Researcher: The target is bacterial large ribosomal subunit protein uL18: MINSIERNKLRIKRHLRTRKKISGTSEIPRLYIFRSLKTIYANIVDDDKGATIASASISKKDSSSKLAELLLEKTIKLGISKVVFDKSGYKYHGRIKQFADSLRDKGLKF

The starting binder is this nanobody: EVQLVESGGGLVQPGGSLRLSCAASGFRIKGGLLSWVRQAPGKGLEWIGRINSEGTIYYNPSLKSLVTISRDNSKNTLYLQMNSLRAEDTATYYCATMGFDEETGILEVYWGQGTTVTVSS

Predicted starting complex, target first:
Amino acid sequence: MINSIERNKLRIKRHLRTRKKISGTSEIPRLYIFRSLKTIYANIVDDDKGATIASASISKKDSSSKLAELLLEKTIKLGISKVVFDKSGYKYHGRIKQFADSLRDKGLKF
Amino acid sequence: EVQLVESGGGLVQPGGSLRLSCAASGFRIKGGLLSWVRQAPGKGLEWIGRINSEGTIYYNPSLKSLVTISRDNSKNTLYLQMNSLRAEDTATYYCATMGFDEETGILEVYWGQGTTVTVSS
Repeated sequence: MINSIERNKLRIKRHLRTRKKISGTSEIPRLYIFRSLKTIYANIVDDDKGATIASASISKKDSSSKLAELLLEKTIKLGISKVVFDKSGYKYHGRIKQFADSLRDKGLKF
Repeated sequence: EVQLVESGGGLVQPGGSLRLSCAASGFRIKGGLLSWVRQAPGKGLEWIGRINSEGTIYYNPSLKSLVTISRDNSKNTLYLQMNSLRAEDTATYYCATMGFDEETGILEVYWGQGTTVTVSS
């Protein structure tokens, strides 16, 4: 049997991970999280142009889900439908994991 | 299989009211992050408001007096009530939500097909 759904998911997964470095394009920009002392930033970059397209931030006192809400608003205003989340160079634990969990837990299931 | 289907658009007179619906499938609207957005002819996208996972509603300040967002979890449907409509409210109205595939790292905004509202005498 050709399990095309499972093979397609595995192919997509390998494609995104094996690039070593997550790179965005104008069509699918790159999202990365940057943490400062008191603030968490989400930045959307167009790596084809080397430009930051959008930025959102929250205080570290705020819920990580607030960052997801602000990001959705910005992506809508810019007409962006897909971004690739760049987790490279960051520990997946702590606030980055909380952000990813809030995205996963918002009632959408992949 | 995330799908959003807007309905309830049509022709309405200035000063009129209209309720738009956004029927969701493939996920539970309760706990979801959803937005209403509109696009007037020849214009860019304009954010109207959102409802977050806790049920808190935020509005675009310029539209706050004109719109009310609500949801019905039993029907898995988001609503946009619009009142005192003006010609400038003529637009295609969309609902949108966000999904995240942890394995691929892709965050995707899902859009409905839109429903058109025309405010004209």

Where do they meet?

Modeller: The site spans two target helices, carrying Glu69 to Leu78 and Ala100 to Lys106, a strand from Lys82 to Phe85, and loops including Leu108. The binder's CDR3 loop pairs with that strand through backbone hydrogen bonds and covers the target's hydrophobic Leu72 and Leu103, while CDR2 faces its acidic Glu69 and Glu73. Numbering is sequential along each chain, without an antibody scheme. All structures and outcomes here are computed, not measured.

Researcher: What does changing the binder's glycine 32 to serine do?

Modeller: Predicted affinity is essentially unchanged, so the starting design stays. Gly32 in CDR1 makes a backbone hydrogen bond with target Lys106. The mutant cannot be placed reliably, so whether serine keeps that bond is unknown.

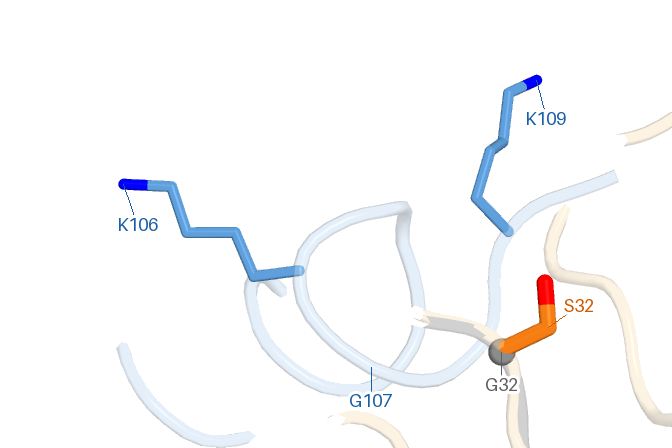
Glycine 32 to serine near target Lys106, Gly107 and Lys109, with the old side chain gray, the new one orange and target residues blue. Throughout, dashed lines are the polar contacts of just the one model drawn; some don't hold up in repeat predictions, and the text doesn't count them.

Researcher: And glutamate 54 to glycine, threonine 104 to serine and valine 109 to arginine?

Modeller: This mutant comes out about level with the start and is not kept. Binder Glu54 and Thr104 have little contact to lose, whereas Val109 rests against target Leu72 and Ser81. With the new pose uncertain, the contacts do not explain why arginine is tolerated.

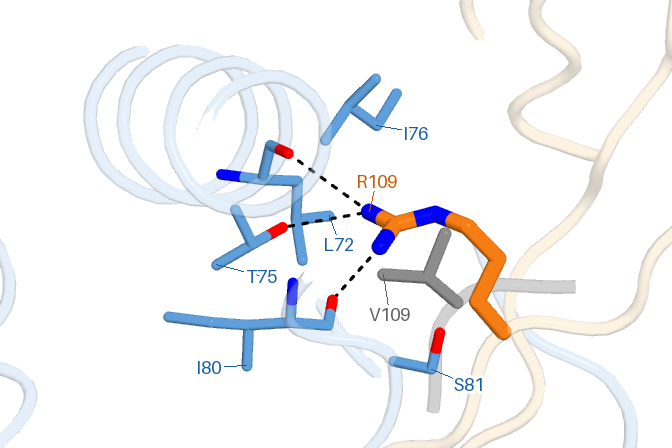
Valine 109 to arginine near target Leu72, Ile76 and Ser81.

Researcher: What about phenylalanine 27 to leucine, glycine 32 to tyrosine and glutamate 108 to leucine?

Modeller: The mutant is predicted to bind more weakly than the start. The original residues meet target Leu108, Lys106 and Lys82, respectively. No dependable structure emerges, and no single substitution can be blamed.

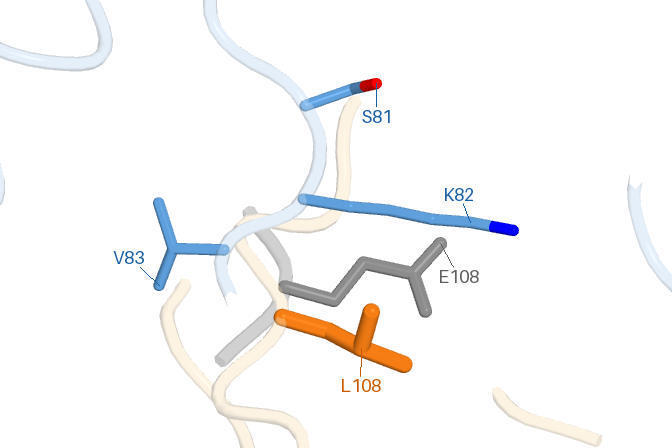
Glutamate 108 to leucine near target Ser81, Lys82 and Val83.

Researcher: Arginine 50 to glycine, alone?

Modeller: It is favored by the calculation and becomes the best design so far. Binder Arg50 forms salt bridges with target Glu69 and Glu73, which glycine gives up. The binder shifts: its Leu33 reaches target Ala68, and its Asn52 and Glu54 hydrogen-bond to target Ser65 and Ser63, while its Phe27 and Ser53 leave target Leu108 and Lys106. The new seating may outweigh the lost charge pairing.

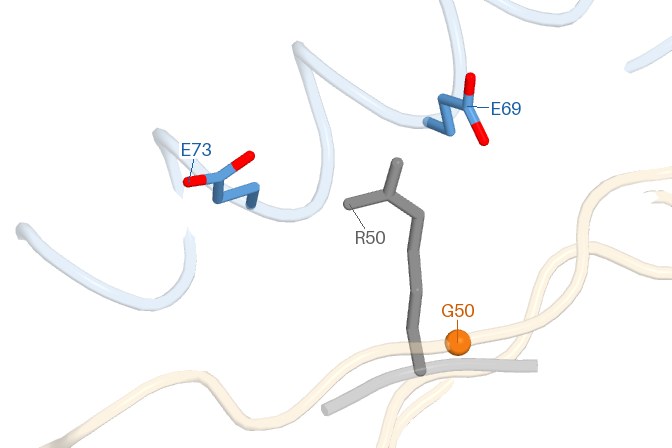
Arginine 50 to glycine near target Glu69 and Glu73.

Researcher: On that design, tyrosine 58 to phenylalanine, alanine 96 to glycine and phenylalanine 100 to isoleucine?

Modeller: Predicted affinity decreases sharply. Binder Tyr58 lies against target Glu69, Ala96 grazes target Leu72 and Ile76, and Phe100 covers target Phe85, Leu103 and Arg104. Losing that broad ring is a plausible cost, but the substitutions come together and the resulting pose is uncertain.

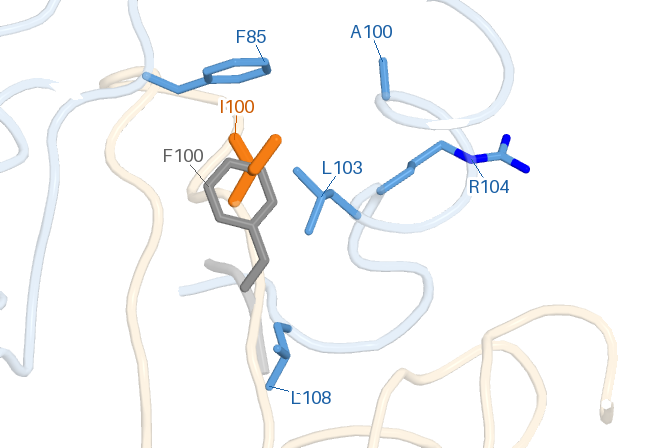
Phenylalanine 100 to isoleucine near target Phe85, Leu103 and Arg104.

Researcher: How does methionine 98 to tyrosine fare?

Modeller: It scores far below the best design so far. The binder's flexible Met98 fits against target Leu72, Thr75 and Leu103. A rigid ring may not suit this seating, though there is no trustworthy pose to confirm that.

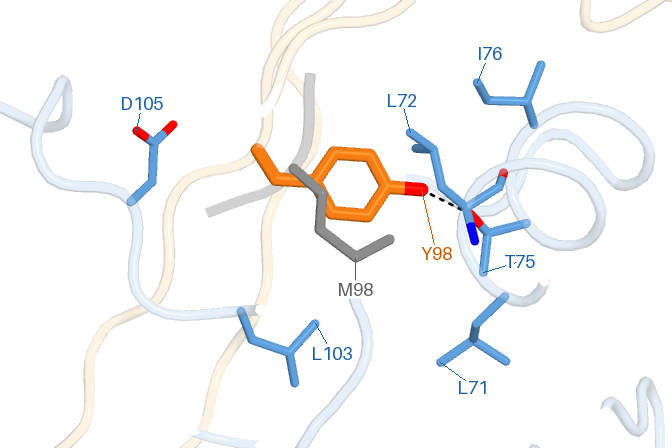
Methionine 98 to tyrosine near target Leu72, Thr75 and Leu103.

Researcher: And glycine 31 to serine, glycine 50 to arginine and methionine 98 to tyrosine?

Modeller: This mutant is predicted to bind far more tightly, and all three substitutions carry forward. The binder shifts again, and Arg50 regains its salt bridges with target Glu69 and Glu73. Tyr98 lies against target Leu72, Leu103, Lys106 and Gly107, hydrogen-bonds to the backbone of Leu103 and Gly107, and pairs its own backbone with Leu108. Binder Ser31 only brushes the target. Since the same tyrosine is disfavored alone, its effect depends on its companions; perhaps Arg50 holds the binder where the ring fits.

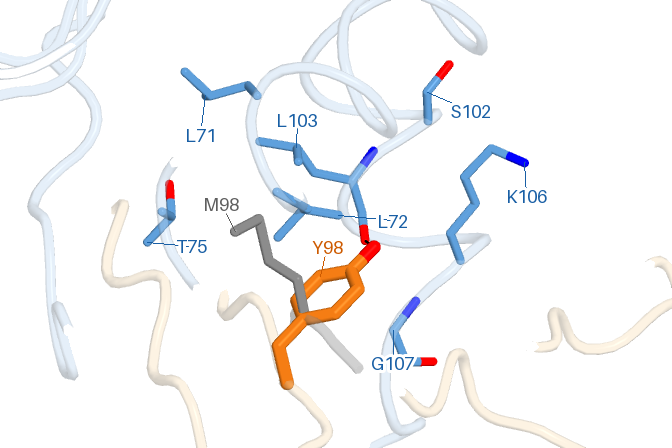
Methionine 98 to tyrosine near target Leu72, Leu103, Lys106 and Gly107.

Researcher: What follows from phenylalanine 27 to tyrosine, tyrosine 98 to phenylalanine and glycine 105 to asparagine?

Modeller: The combination comes out far behind in the prediction. Binder Phe98 sits against target Leu71, Leu72 and Leu103, losing tyrosine's hydrogen bonds, even the backbone pairing with Leu108. Tyr27 adds contact with target Gly107, and Asn105 bonds to target Lys87. Those gains evidently do not compensate, but the responsible substitution is not isolated.

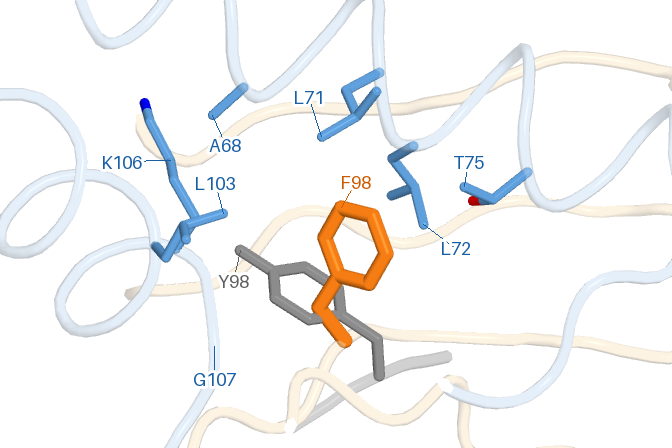
Tyrosine 98 to phenylalanine near target Leu71, Leu72 and Leu103.

Researcher: Threonine 97 to methionine?

Modeller: It is strongly disfavored by the calculation. Either side chain touches target Leu108, but hydrogen bonds vanish from binder Tyr98 to target Gly107 and from binder Trp111 to target Ser81. The longer side chain may disturb how CDR3 sits.

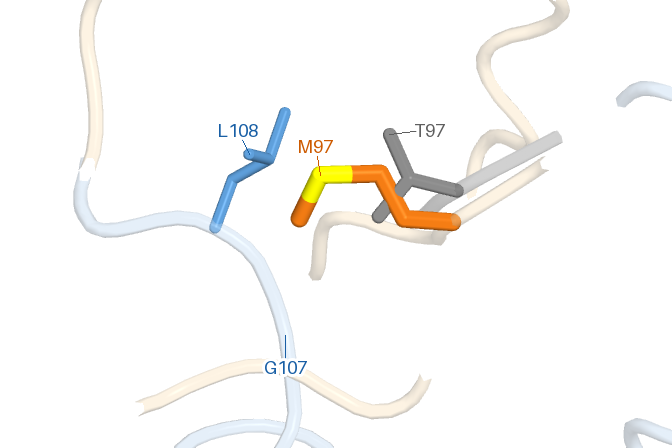
Threonine 97 to methionine near target Gly107 and Leu108.

Researcher: What of phenylalanine 27 to isoleucine, tyrosine 98 to alanine and glycine 99 to glutamine?

Modeller: Predicted binding is far weaker. Of tyrosine's target partners, Ala98 keeps only Leu72. Binder positions 27 and 99, previously at target Leu108, make no lasting contact. Removing both aromatic rings probably leaves this hydrophobic surface poorly covered.

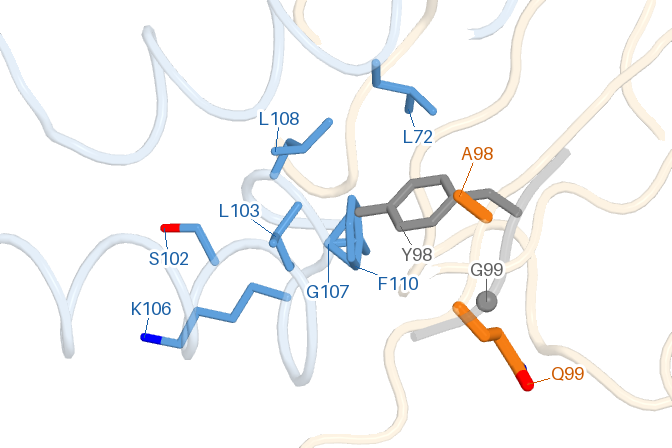
Tyrosine 98 to alanine and glycine 99 to glutamine near target Leu72, Leu103 and Leu108.

Researcher: And phenylalanine 100 to methionine, glutamate 102 to tyrosine and isoleucine 106 to glutamine?

Modeller: That mutant scores far below the best design so far. It removes the ring on target Phe85 and Leu103, the charge paired with target Arg104, and a hydrophobic side chain against target Lys82 and Val84. Any of these could matter, and the new arrangement is unresolved.

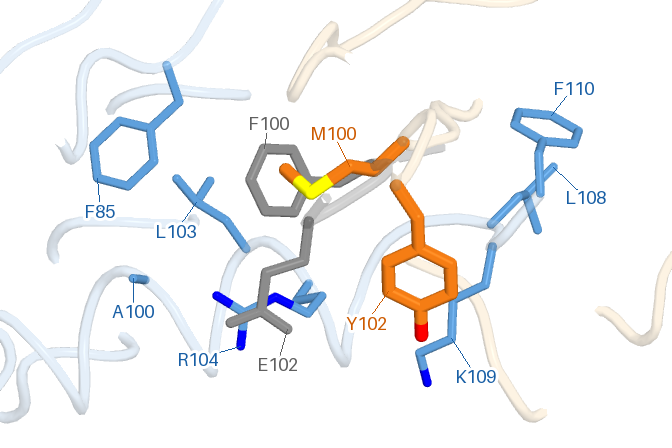
Phenylalanine 100 to methionine and glutamate 102 to tyrosine near target Phe85, Leu103 and Arg104.

Researcher: How about phenylalanine 27 to alanine, tyrosine 98 to tryptophan and glutamate 102 to asparagine?

Modeller: Predicted affinity decreases. Binder Trp98 retains tyrosine's packing and backbone pairing but lacks its side-chain hydrogen bonds. Neutral Asn102 bonds to target Lys87 but cannot keep the salt bridge to Arg104, while Ala27 still reaches target Leu108. The lost polar interactions may explain the decline.

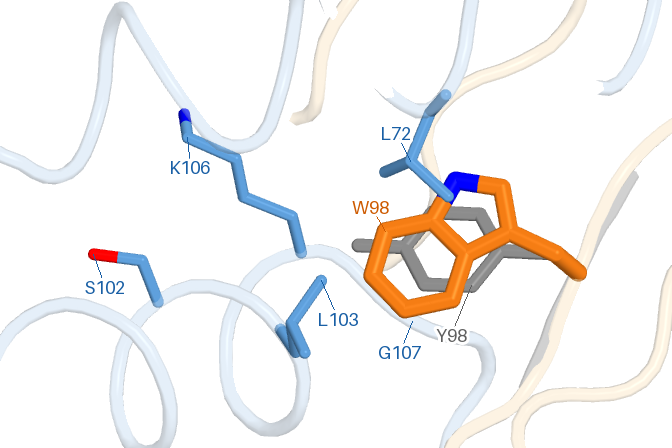
Tyrosine 98 to tryptophan near target Leu72, Leu103, Lys106 and Gly107.

Researcher: Tyrosine 110 to isoleucine?

Modeller: It comes out behind in the prediction. Binder Tyr110 leans on target Leu108, whereas isoleucine meets target Phe110. Despite gains elsewhere, neighbouring binder Trp111 loses target Gly79 and Ser81, suggesting that tyrosine helps position this end of the loop.

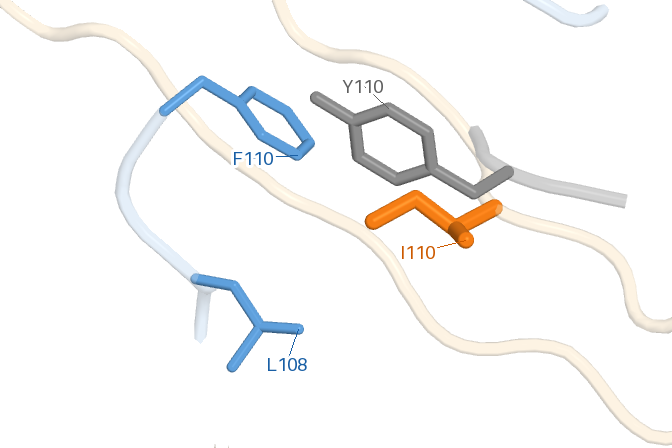
Tyrosine 110 to isoleucine near target Leu108 and Phe110.

Researcher: What happens with asparagine 52 to arginine, glycine 105 to methionine and valine 109 to threonine?

Modeller: The calculation strongly disfavors them. Binder Arg52 gains a salt bridge with target Glu69 but approaches the target's positively charged Lys106. Met105 keeps the backbone bond to target Phe85. Polar Thr109 trades valine's packing against target Ile76 and Ser81 for hydrogen bonds to the backbone of Ile80 and Ser81. Repulsion and lost hydrophobic contact may outweigh the new bonds.

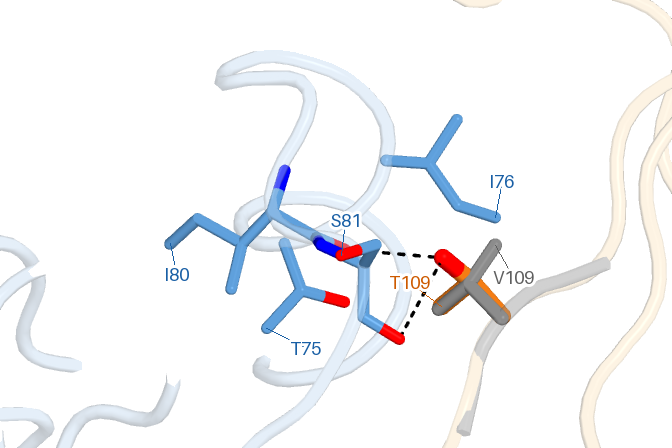
Valine 109 to threonine near target Ile76, Ile80 and Ser81.

Researcher: And glycine 32 to alanine, tyrosine 98 to phenylalanine and threonine 104 to serine?

Modeller: Predicted affinity increases, making this the best design so far. Here binder Phe98 keeps tyrosine's packing and its backbone bond to target Leu108, unlike in the earlier phenylalanine mutant, so the hydroxyl appears dispensable when the ring stays seated. Like their predecessors, Ala32 only grazes target Lys106 and Leu108, and Ser104 target Val84. Binder Leu33 loses a backbone bond to target Lys106. These contacts do not explain the gain, which belongs to the substitutions jointly.

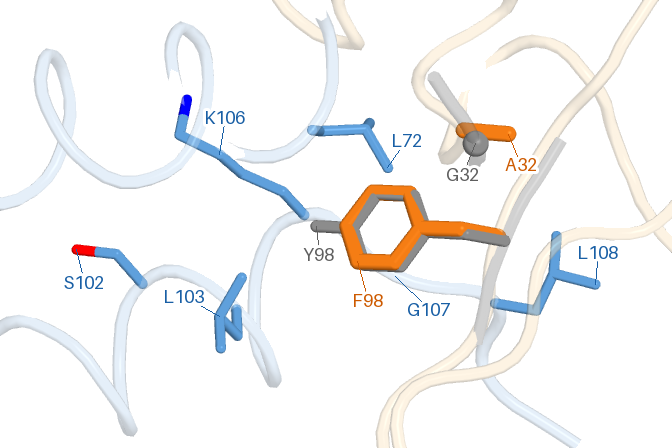
Tyrosine 98 to phenylalanine and glycine 32 to alanine near target Leu103, Lys106 and Leu108.

Researcher: What about arginine 50 to histidine, glutamate 102 to leucine and leucine 107 to aspartate?

Modeller: This mutant is predicted to bind much more weakly. Beforehand, binder Arg50 pairs with target Glu69 and Glu73, Glu102 pairs with target Arg104, and Leu107 nestles against target Val83 and Leu103. Disrupting salt bridges while putting a charge on a hydrophobic patch is probably costly, although the mutant's placement is unreliable.

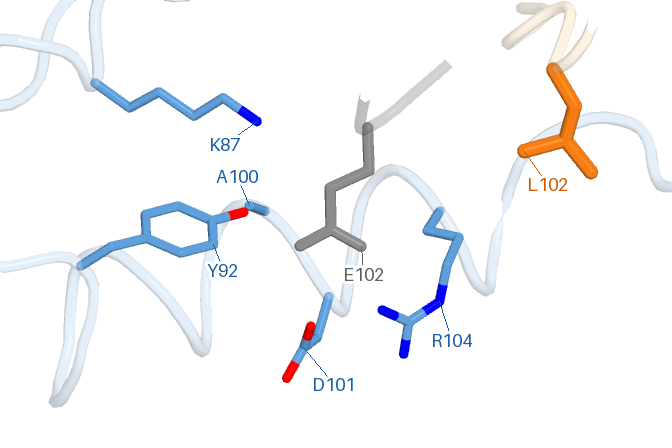
Glutamate 102 to leucine, laid onto the earlier design's pose, near target Lys87, Tyr92 and Arg104.

Researcher: Which design is best overall?

Modeller: The one that differs from the start by glycine 31 to serine, glycine 32 to alanine, methionine 98 to phenylalanine and threonine 104 to serine. It is predicted to bind far more tightly than the start, with a confidently modelled interface.

Its sequence is: EVQLVESGGGLVQPGGSLRLSCAASGFRIKSALLSWVRQAPGKGLEWIGRINSEGTIYYNPSLKSLVTISRDNSKNTLYLQMNSLRAEDTATYYCATFGFDEESGILEVYWGQGTTVTVSS

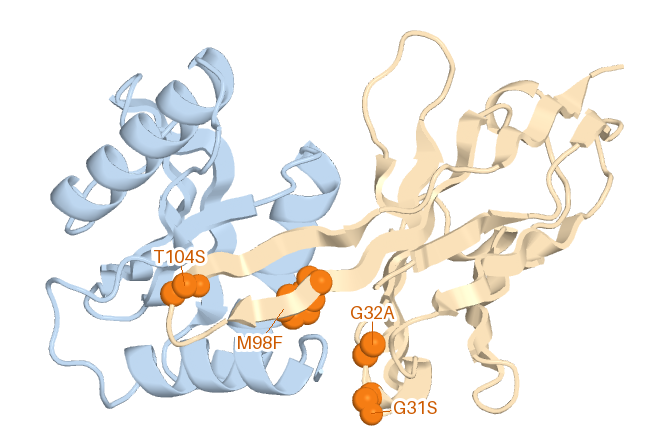
The whole final complex, with the target pale blue, the binder pale orange and side chains that differ from the start as orange spheres.

Researcher: So what does this target want from a binder?

Modeller: The predictions favor a CDR3 whose backbone at Gly105, Leu107 and Val109 pairs with target Phe85, Val83 and Ser81. They favor hydrophobic side chains at binder positions 107 and 109 and aromatic rings at 98 and 100, together covering target Leu72, Ile76, Phe85 and Leu103. Phenylalanine or tyrosine can serve at 98, but each depends on the surrounding sequence. Binder Phe27, Thr97 and Tyr110 gather around target Leu108.

At the edges, the favored design pairs binder Glu102 with target Arg104, and binder Arg50 with target Glu69 and Glu73, although glycine at 50 comes out ahead alongside Met98. The clearest things to avoid are methionine at 97 and isoleucine at 110, each disfavored alone. On the less direct evidence of combined substitutions, the predictions also discourage removing the rings at 98 or 100, neutralizing 102, or making 106, 107 or 109 polar, though arginine at 109 is tolerated in one mutant.